Student: The target is the antitoxin HicB from Actinomyces.

Target sequence: MSTYTVTVTREADAWLAQCDQEPTAHTWAPTLVALRHAIIDAIILAADLPDDAVVDMRLTAGDDLGDDVVRAIELGNRRADLHAAQVALREDTLASVRDLLDAGYSVRDVAGAVGLSPGRVTQIA

Starting binder: HSRKYYSKKVYPLVFLETKANPHLSLEGRKKVVDDIVAEFSQYFTEEQYERLKRRLYRIVAYI

Modelled complex:
């Protein structure tokens, strides 16, 4: 579901990246961390996004990468998906707590329903 | 053509030149940016031109 997908390849002493949706956004870097930073900036430029845009992108392994690197990229994508789900769940929890309290449910009933402490429910309110 | 069109033209040229000269210092890579962006300066306001250069300087710093 990422807006941008980035194909990663390896040459000699450098990693290469190219955005599938904005092919002029391609770069190289000595490390994958640096590559992530560089390709995000290249996408912002190619897609004319605001300077402070949060770029929704994921890496995809190119054909010639070792299986260990391919699995690590896929694991990183799975970790990012879980983090996004956790953020969304937190937002949904805050909204539900507020809605239930506004509807007149007790703090302890709200806490029991969403699986938080009563103290935490009181903080959200 | 729009600013978006010319922004898309500038970066591939920067990429090609820096990849062909991988041992350039950071200052050398910034010079490449300066020279290439100057070729397109007429298509940008001064604010757009400076924003483009700042973005490209960041990109070439990661290389």
């Amino acid at each position: 579901m990422s807006t941008y997908t980035v194909t990663v390849t390896r040459e000699a002493d450098a990693w290469l990246a190219q955005c599938d949706q904005e092919p002029t956004a391609h770069t190289w870097a000595p490390t994958l961390v640096a590559l992530r930073h560089a390709i995000i900036d290249a996408i912002i430029l190619a897609a004319d996004l605001p300077d402070d845009a949060v770029v929704d992108m994921r890496l995809t392994a190119g054909d010639d990468l070792g299986d260990d690197v391919v699995r690590a990229i896929e694991l990183g994508n799975r970790r990012a998906d879980l983090h996004a789900a956790q953020v969304a769940l937190r937002e949904d929890t805050l909204a539900s707590v507020r809605d239930l309290l506004d509807a007149g449910y007790s703090v302890r009933d709200v806490a029991g329903a969403v699986g938080l402490s009563p103290g935490r429910v009181t903080q959200i309110a | 053509h729009s600013r978006k069109y010319y922004s898309k033209k500038v970066y591939p040229l920067v990429f090609l030149e820096t990849k062909a000269n991988p041992h350039l210092s950071l200052e050398g890579r910034k010079k490449v940016v300066d020279d290439i962006v100057a070729e397109f300066s007429q298509y940008f306001t001064e604010e757009q031109y400076e924003r483009l250069k700042r973005r490209l300087y960041r990109i070439v710093a990661y290389i």

Tutor: Every structure and effect discussed here is a computer prediction, not a measurement.

Student: Binder R55, in helix 3, forms salt bridges with target D41 and D51 and rests against I44 and L45. Is R55Y bad news for binding?

Tutor: Yes, predicted binding suffers. The variant cannot be placed reliably, but tyrosine presumably lacks the charge this acidic patch favors.

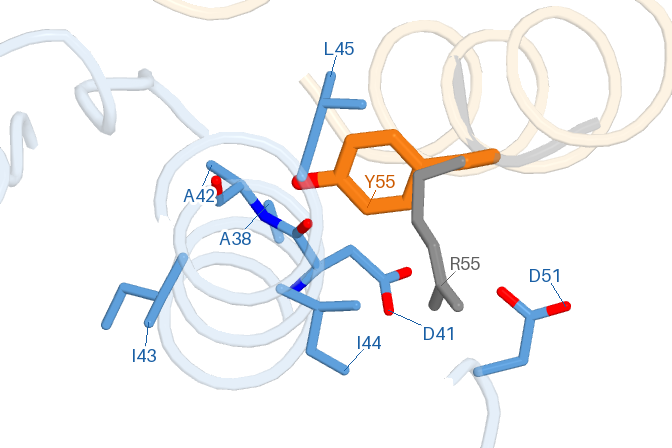
R55Y is overlaid on the incumbent's pose near target D41 and D51, with the old side chain gray, the new one orange and target residues blue. Here and below, any dashes link polar atoms that lie close in one sampled model; some don't hold up in repeat predictions, and the text doesn't count them.

Student: Nearby, binder R58 also pairs with target D41. Up, down, or flat: binding after R58D?

Tutor: Far down, in the prediction. The pose is uncertain, but an acid facing D41 probably turns attraction into repulsion.

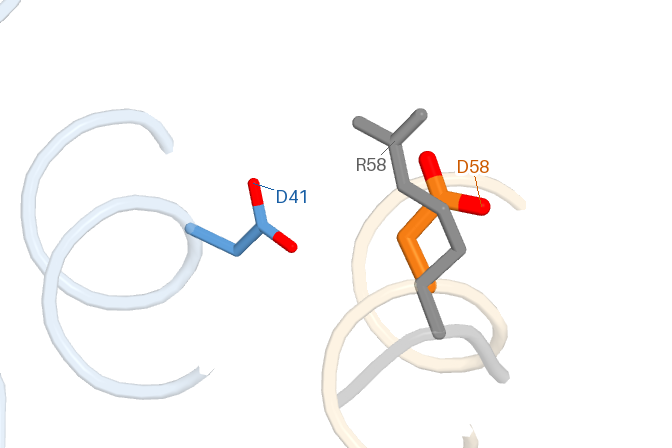
R58D is shown beside target D41.

Student: Would R58Y, replacing that same salt bridge partner, bind better or worse than the incumbent?

Tutor: Much worse, as modelled, again with no dependable pose. Losing the positive charge seems costly even without adding a negative one.

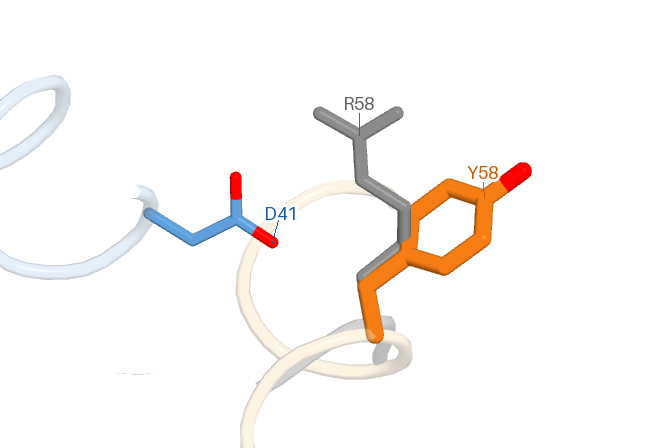
R58Y is overlaid on the incumbent's pose beside target D41.

Student: Binder Y62, late in helix 3, lies against target H37 and A38. Does Y62Q improve binding?

Tutor: No, it's predicted to be roughly neutral, so Y62 stays. Glutamine keeps both contacts and reaches target A34, suggesting that a ring is optional.

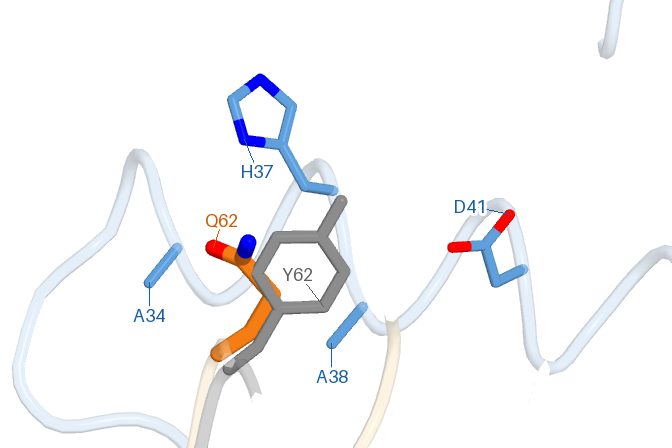
Y62Q is shown with target A34, H37 and A38.

Student: Binder I59, in helix 3, sits against target D41 and A42. Would you call I59M a stronger or weaker binder?

Tutor: Weaker, by prediction. Its contacts are uncertain, but the longer, flexible methionine may fit less well than branched isoleucine.

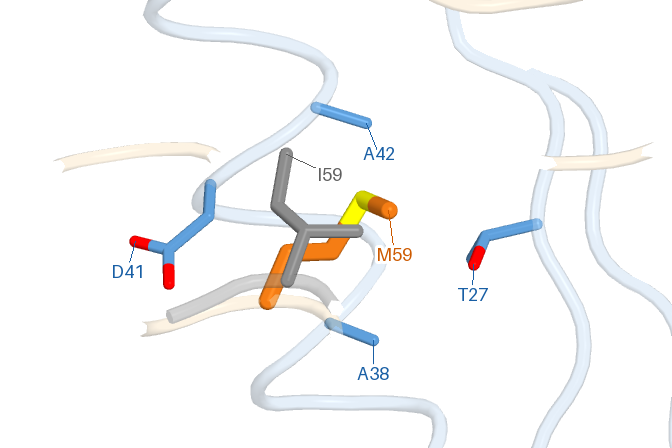
I59M is shown with target A38, D41 and A42.

Student: In helix 1, binder S7 only grazes target L45. Is S7T bad news?

Tutor: No, good news: predicted binding rises, and this variant becomes the incumbent. Threonine settles against L45, probably because its extra methyl group reaches the hydrophobic side chain.

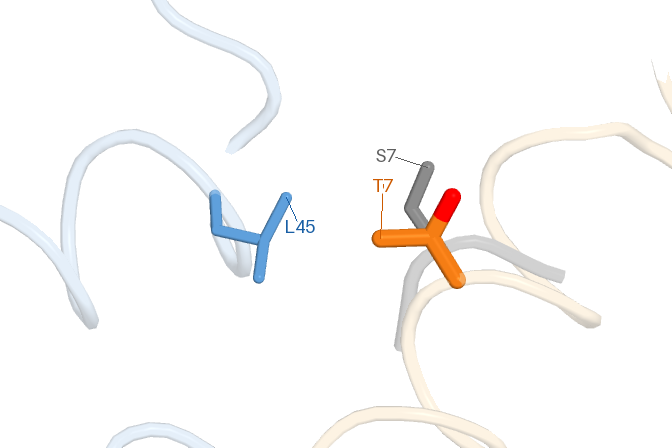
S7T is shown beside target L45.

Student: Binder F15, also in helix 1, covers target strand residues H26, T27 and W28. Up, down, or flat after F15P?

Tutor: Computed binding goes down. Proline touches H26 and T27 and makes a backbone hydrogen bond to W28, but binder P12 and P22 lose their contacts with target T24 and W28. Proline may distort the helix.

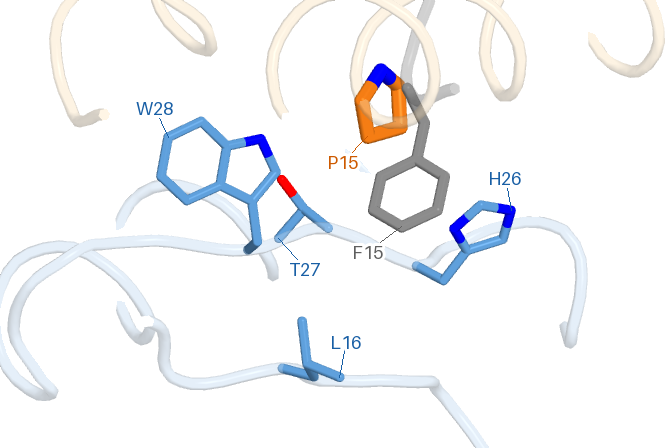
F15P is shown with target H26, T27 and W28.

Student: Would Y62G, removing the side chain on target H37 and A38, bind better or worse?

Tutor: Worse than the incumbent, as predicted. Glycine merely brushes target P30 and A34. Lost packing and a floppier helix could both contribute.

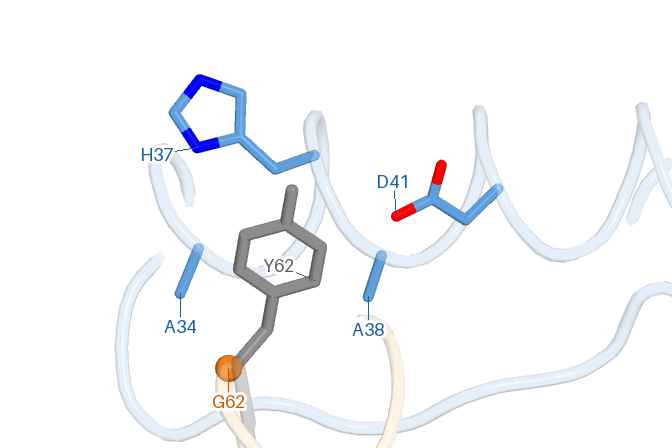
Y62G is shown with target A34, H37 and A38.

Student: Back at binder I59, against target D41 and A42, does I59K improve binding?

Tutor: No, it makes predicted binding far worse, and no reliable pose emerges. Although D41 is acidic, this spot probably needs nonpolar packing and penalizes a partly buried charge.

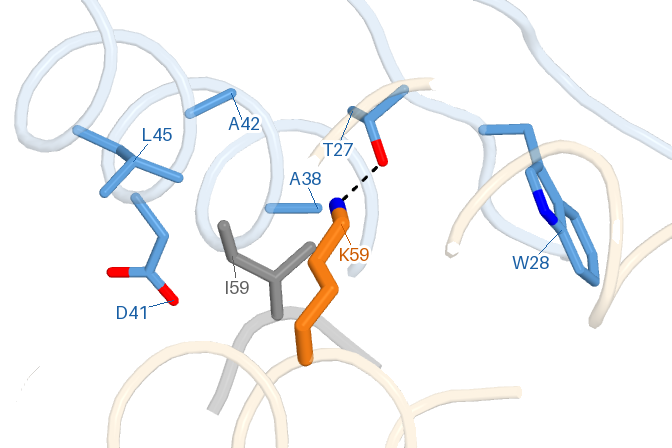
I59K is shown with target D41, A42 and L45.

Student: Binder T7 now leans on target L45. Would T7W be stronger or weaker?

Tutor: Weaker, as modelled. Tryptophan still meets L45, but binder R55 trades its salt bridge with target D41 for one with D48. The bulky ring may shift the interface.

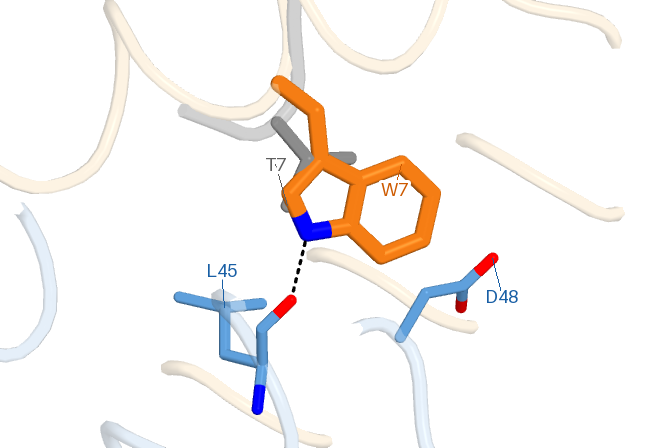
T7W is shown with target L45 and D48.

Student: Is F15Q, replacing the ring over target H26, T27 and W28, bad news?

Tutor: No, the prediction is neutral news, and F15 stays. Glutamine touches H26 and hydrogen-bonds to its backbone, perhaps offsetting the lost ring contacts.

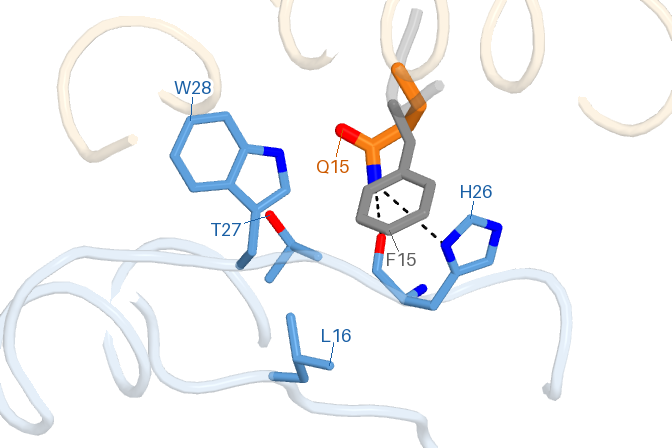
F15Q is shown with target H26, T27 and W28.

Student: Binder Y62 still rests on target H37 and A38. Up, down, or flat after Y62M?

Tutor: Down, by prediction. Methionine touches the same residues, so the contacts don't explain the drop.

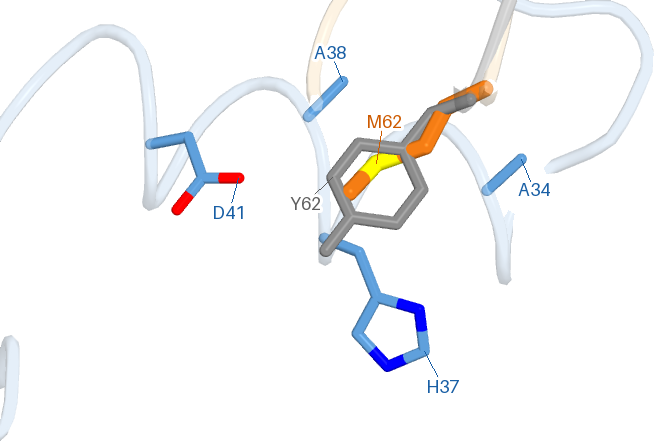
Y62M is shown with target A34, H37 and A38.

Student: Would R58H, at the salt bridge to target D41, bind better or worse?

Tutor: It is expected to bind worse. Histidine hardly reaches D41. It is shorter and mostly uncharged, so all three replacements suggest a need for arginine's reach and charge.

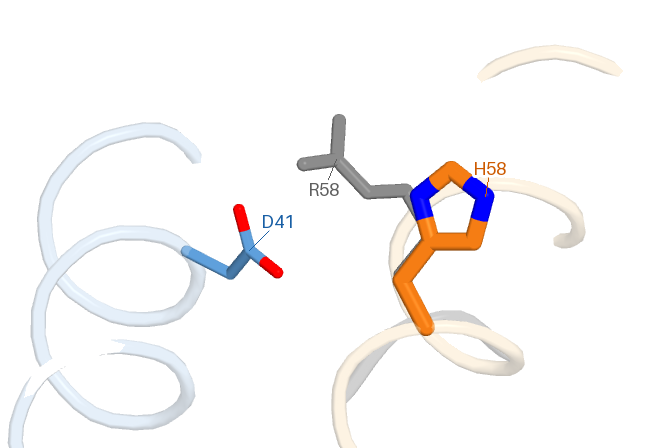
R58H is shown beside target D41.

Student: The binder's terminal residue, I63, contacts target W28. Does I63N improve binding?

Tutor: Yes, in the prediction, and it joins S7T in the incumbent. Asparagine keeps that contact and adds a hydrogen bond to the W28 backbone, which likely anchors the tail to the strand. Binder Y62 also gains contact with target A34.

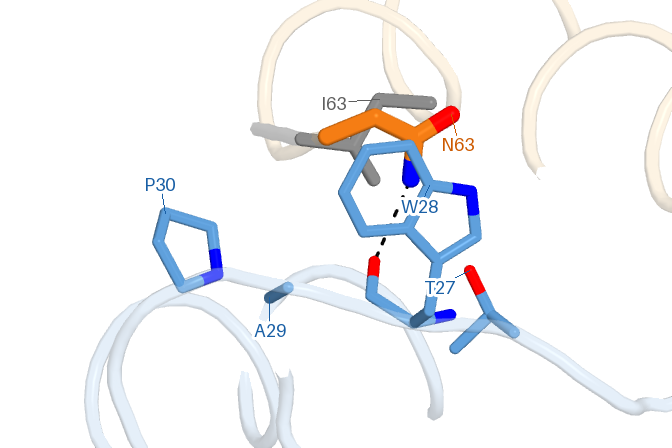
I63N is shown with target T27, W28, A29 and P30.

Student: With binder Y62 now on target A34, H37 and A38, would Y62F be stronger or weaker?

Tutor: Neither; predicted binding is comparable, so tyrosine stays. Phenylalanine keeps those contacts, suggesting that the hydroxyl adds little.

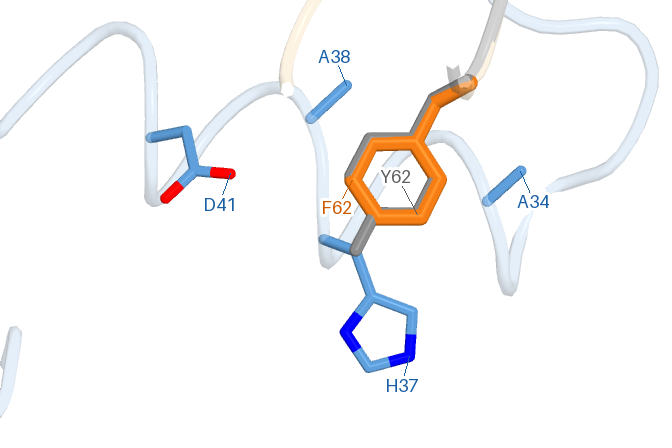
Y62F is shown with target A34, H37 and A38.

Student: Binder Y11, in helix 1, lies against target H26, A42 and L45 and hydrogen-bonds to T27 and the H26 backbone. Is Y11A bad news?

Tutor: No, good news: computed binding rises, and the incumbent takes on Y11A. Alanine only skims target T24 and L45, while binder K8 gains contact with T24. The contacts alone don't explain the gain; perhaps removing bulk lets the helix sit more comfortably.

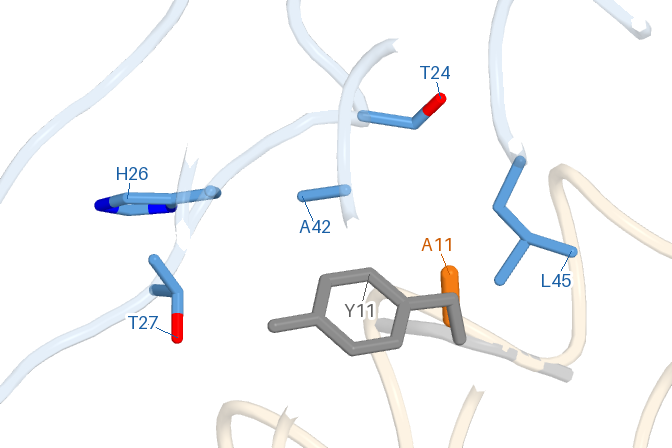
Y11A is shown with target T24, H26, T27, A42 and L45.

Student: Binder A11 has just that light touch on target T24 and L45. Up, down, or flat after A11G?

Tutor: Flat, as modelled, so alanine stays. Glycine makes no lasting target contact, which fits the idea that this position mainly needs to leave room.

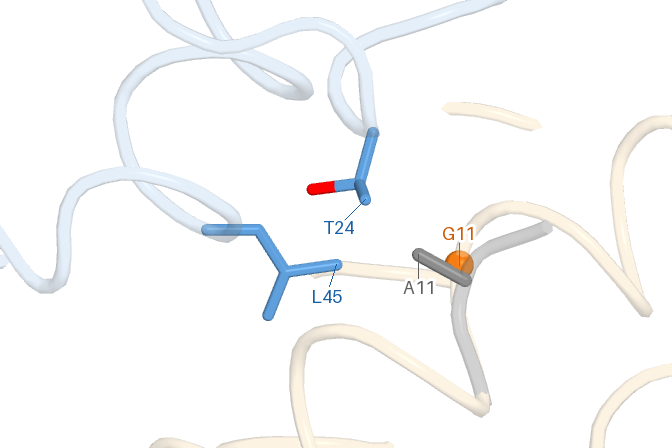
A11G is shown with target T24 and L45.

Student: Binder K19, in helix 1, pairs with target E11 and touches L16 and W28. Would K19R bind better or worse?

Tutor: Neither; the prediction is about the same, and lysine stays. Arginine keeps the E11 salt bridge and the W28 contact, so either positive side chain seems to serve.

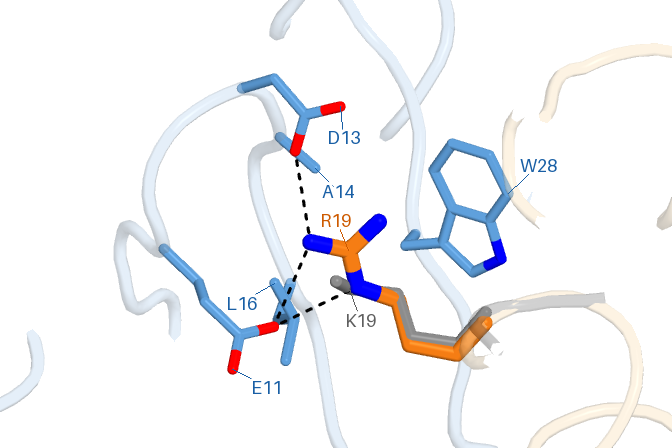
K19R is shown with target E11, L16 and W28.

Student: Which design comes out best overall?

Tutor: S7T/Y11A/I63N, which is predicted to bind far better than the start, with a confidently modelled interface.

Its sequence: HSRKYYTKKVAPLVFLETKANPHLSLEGRKKVVDDIVAEFSQYFTEEQYERLKRRLYRIVAYN

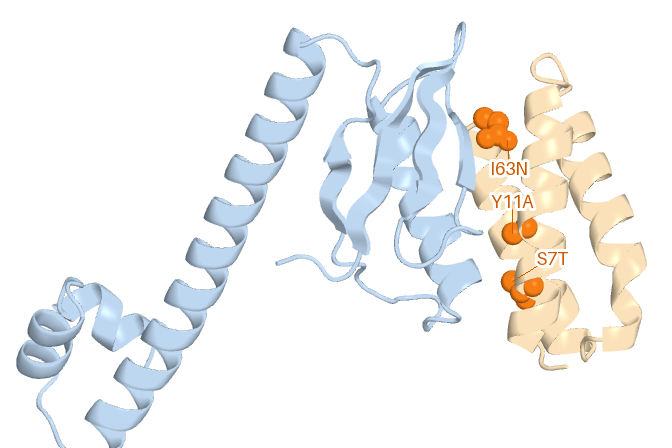
The final complex shows the target in pale blue and the binder in pale orange, with the S7T/Y11A/I63N side chains as orange spheres.

Student: So what does this target want from a binder?

Tutor: On helix 3, the predictions favor arginines at binder positions 55 and 58, both facing target D41, with R55 also reaching D51. Beside them they favor isoleucine at 59, against target D41 and A42. Binder position 62 accepts tyrosine, phenylalanine or glutamine, and 63 does better with an asparagine that can hydrogen-bond to the target's W28 backbone.

On helix 1, they favor a modest threonine at 7 against target L45 and a small residue at 11. Phenylalanine or glutamine suits 15, along the target strand, and lysine or arginine suits 19, opposite target E11.

They disfavor giving up either of those helix 3 arginines, methionine or lysine at 59, glycine or methionine at 62, proline at 15, and large aromatic side chains at 7 or 11.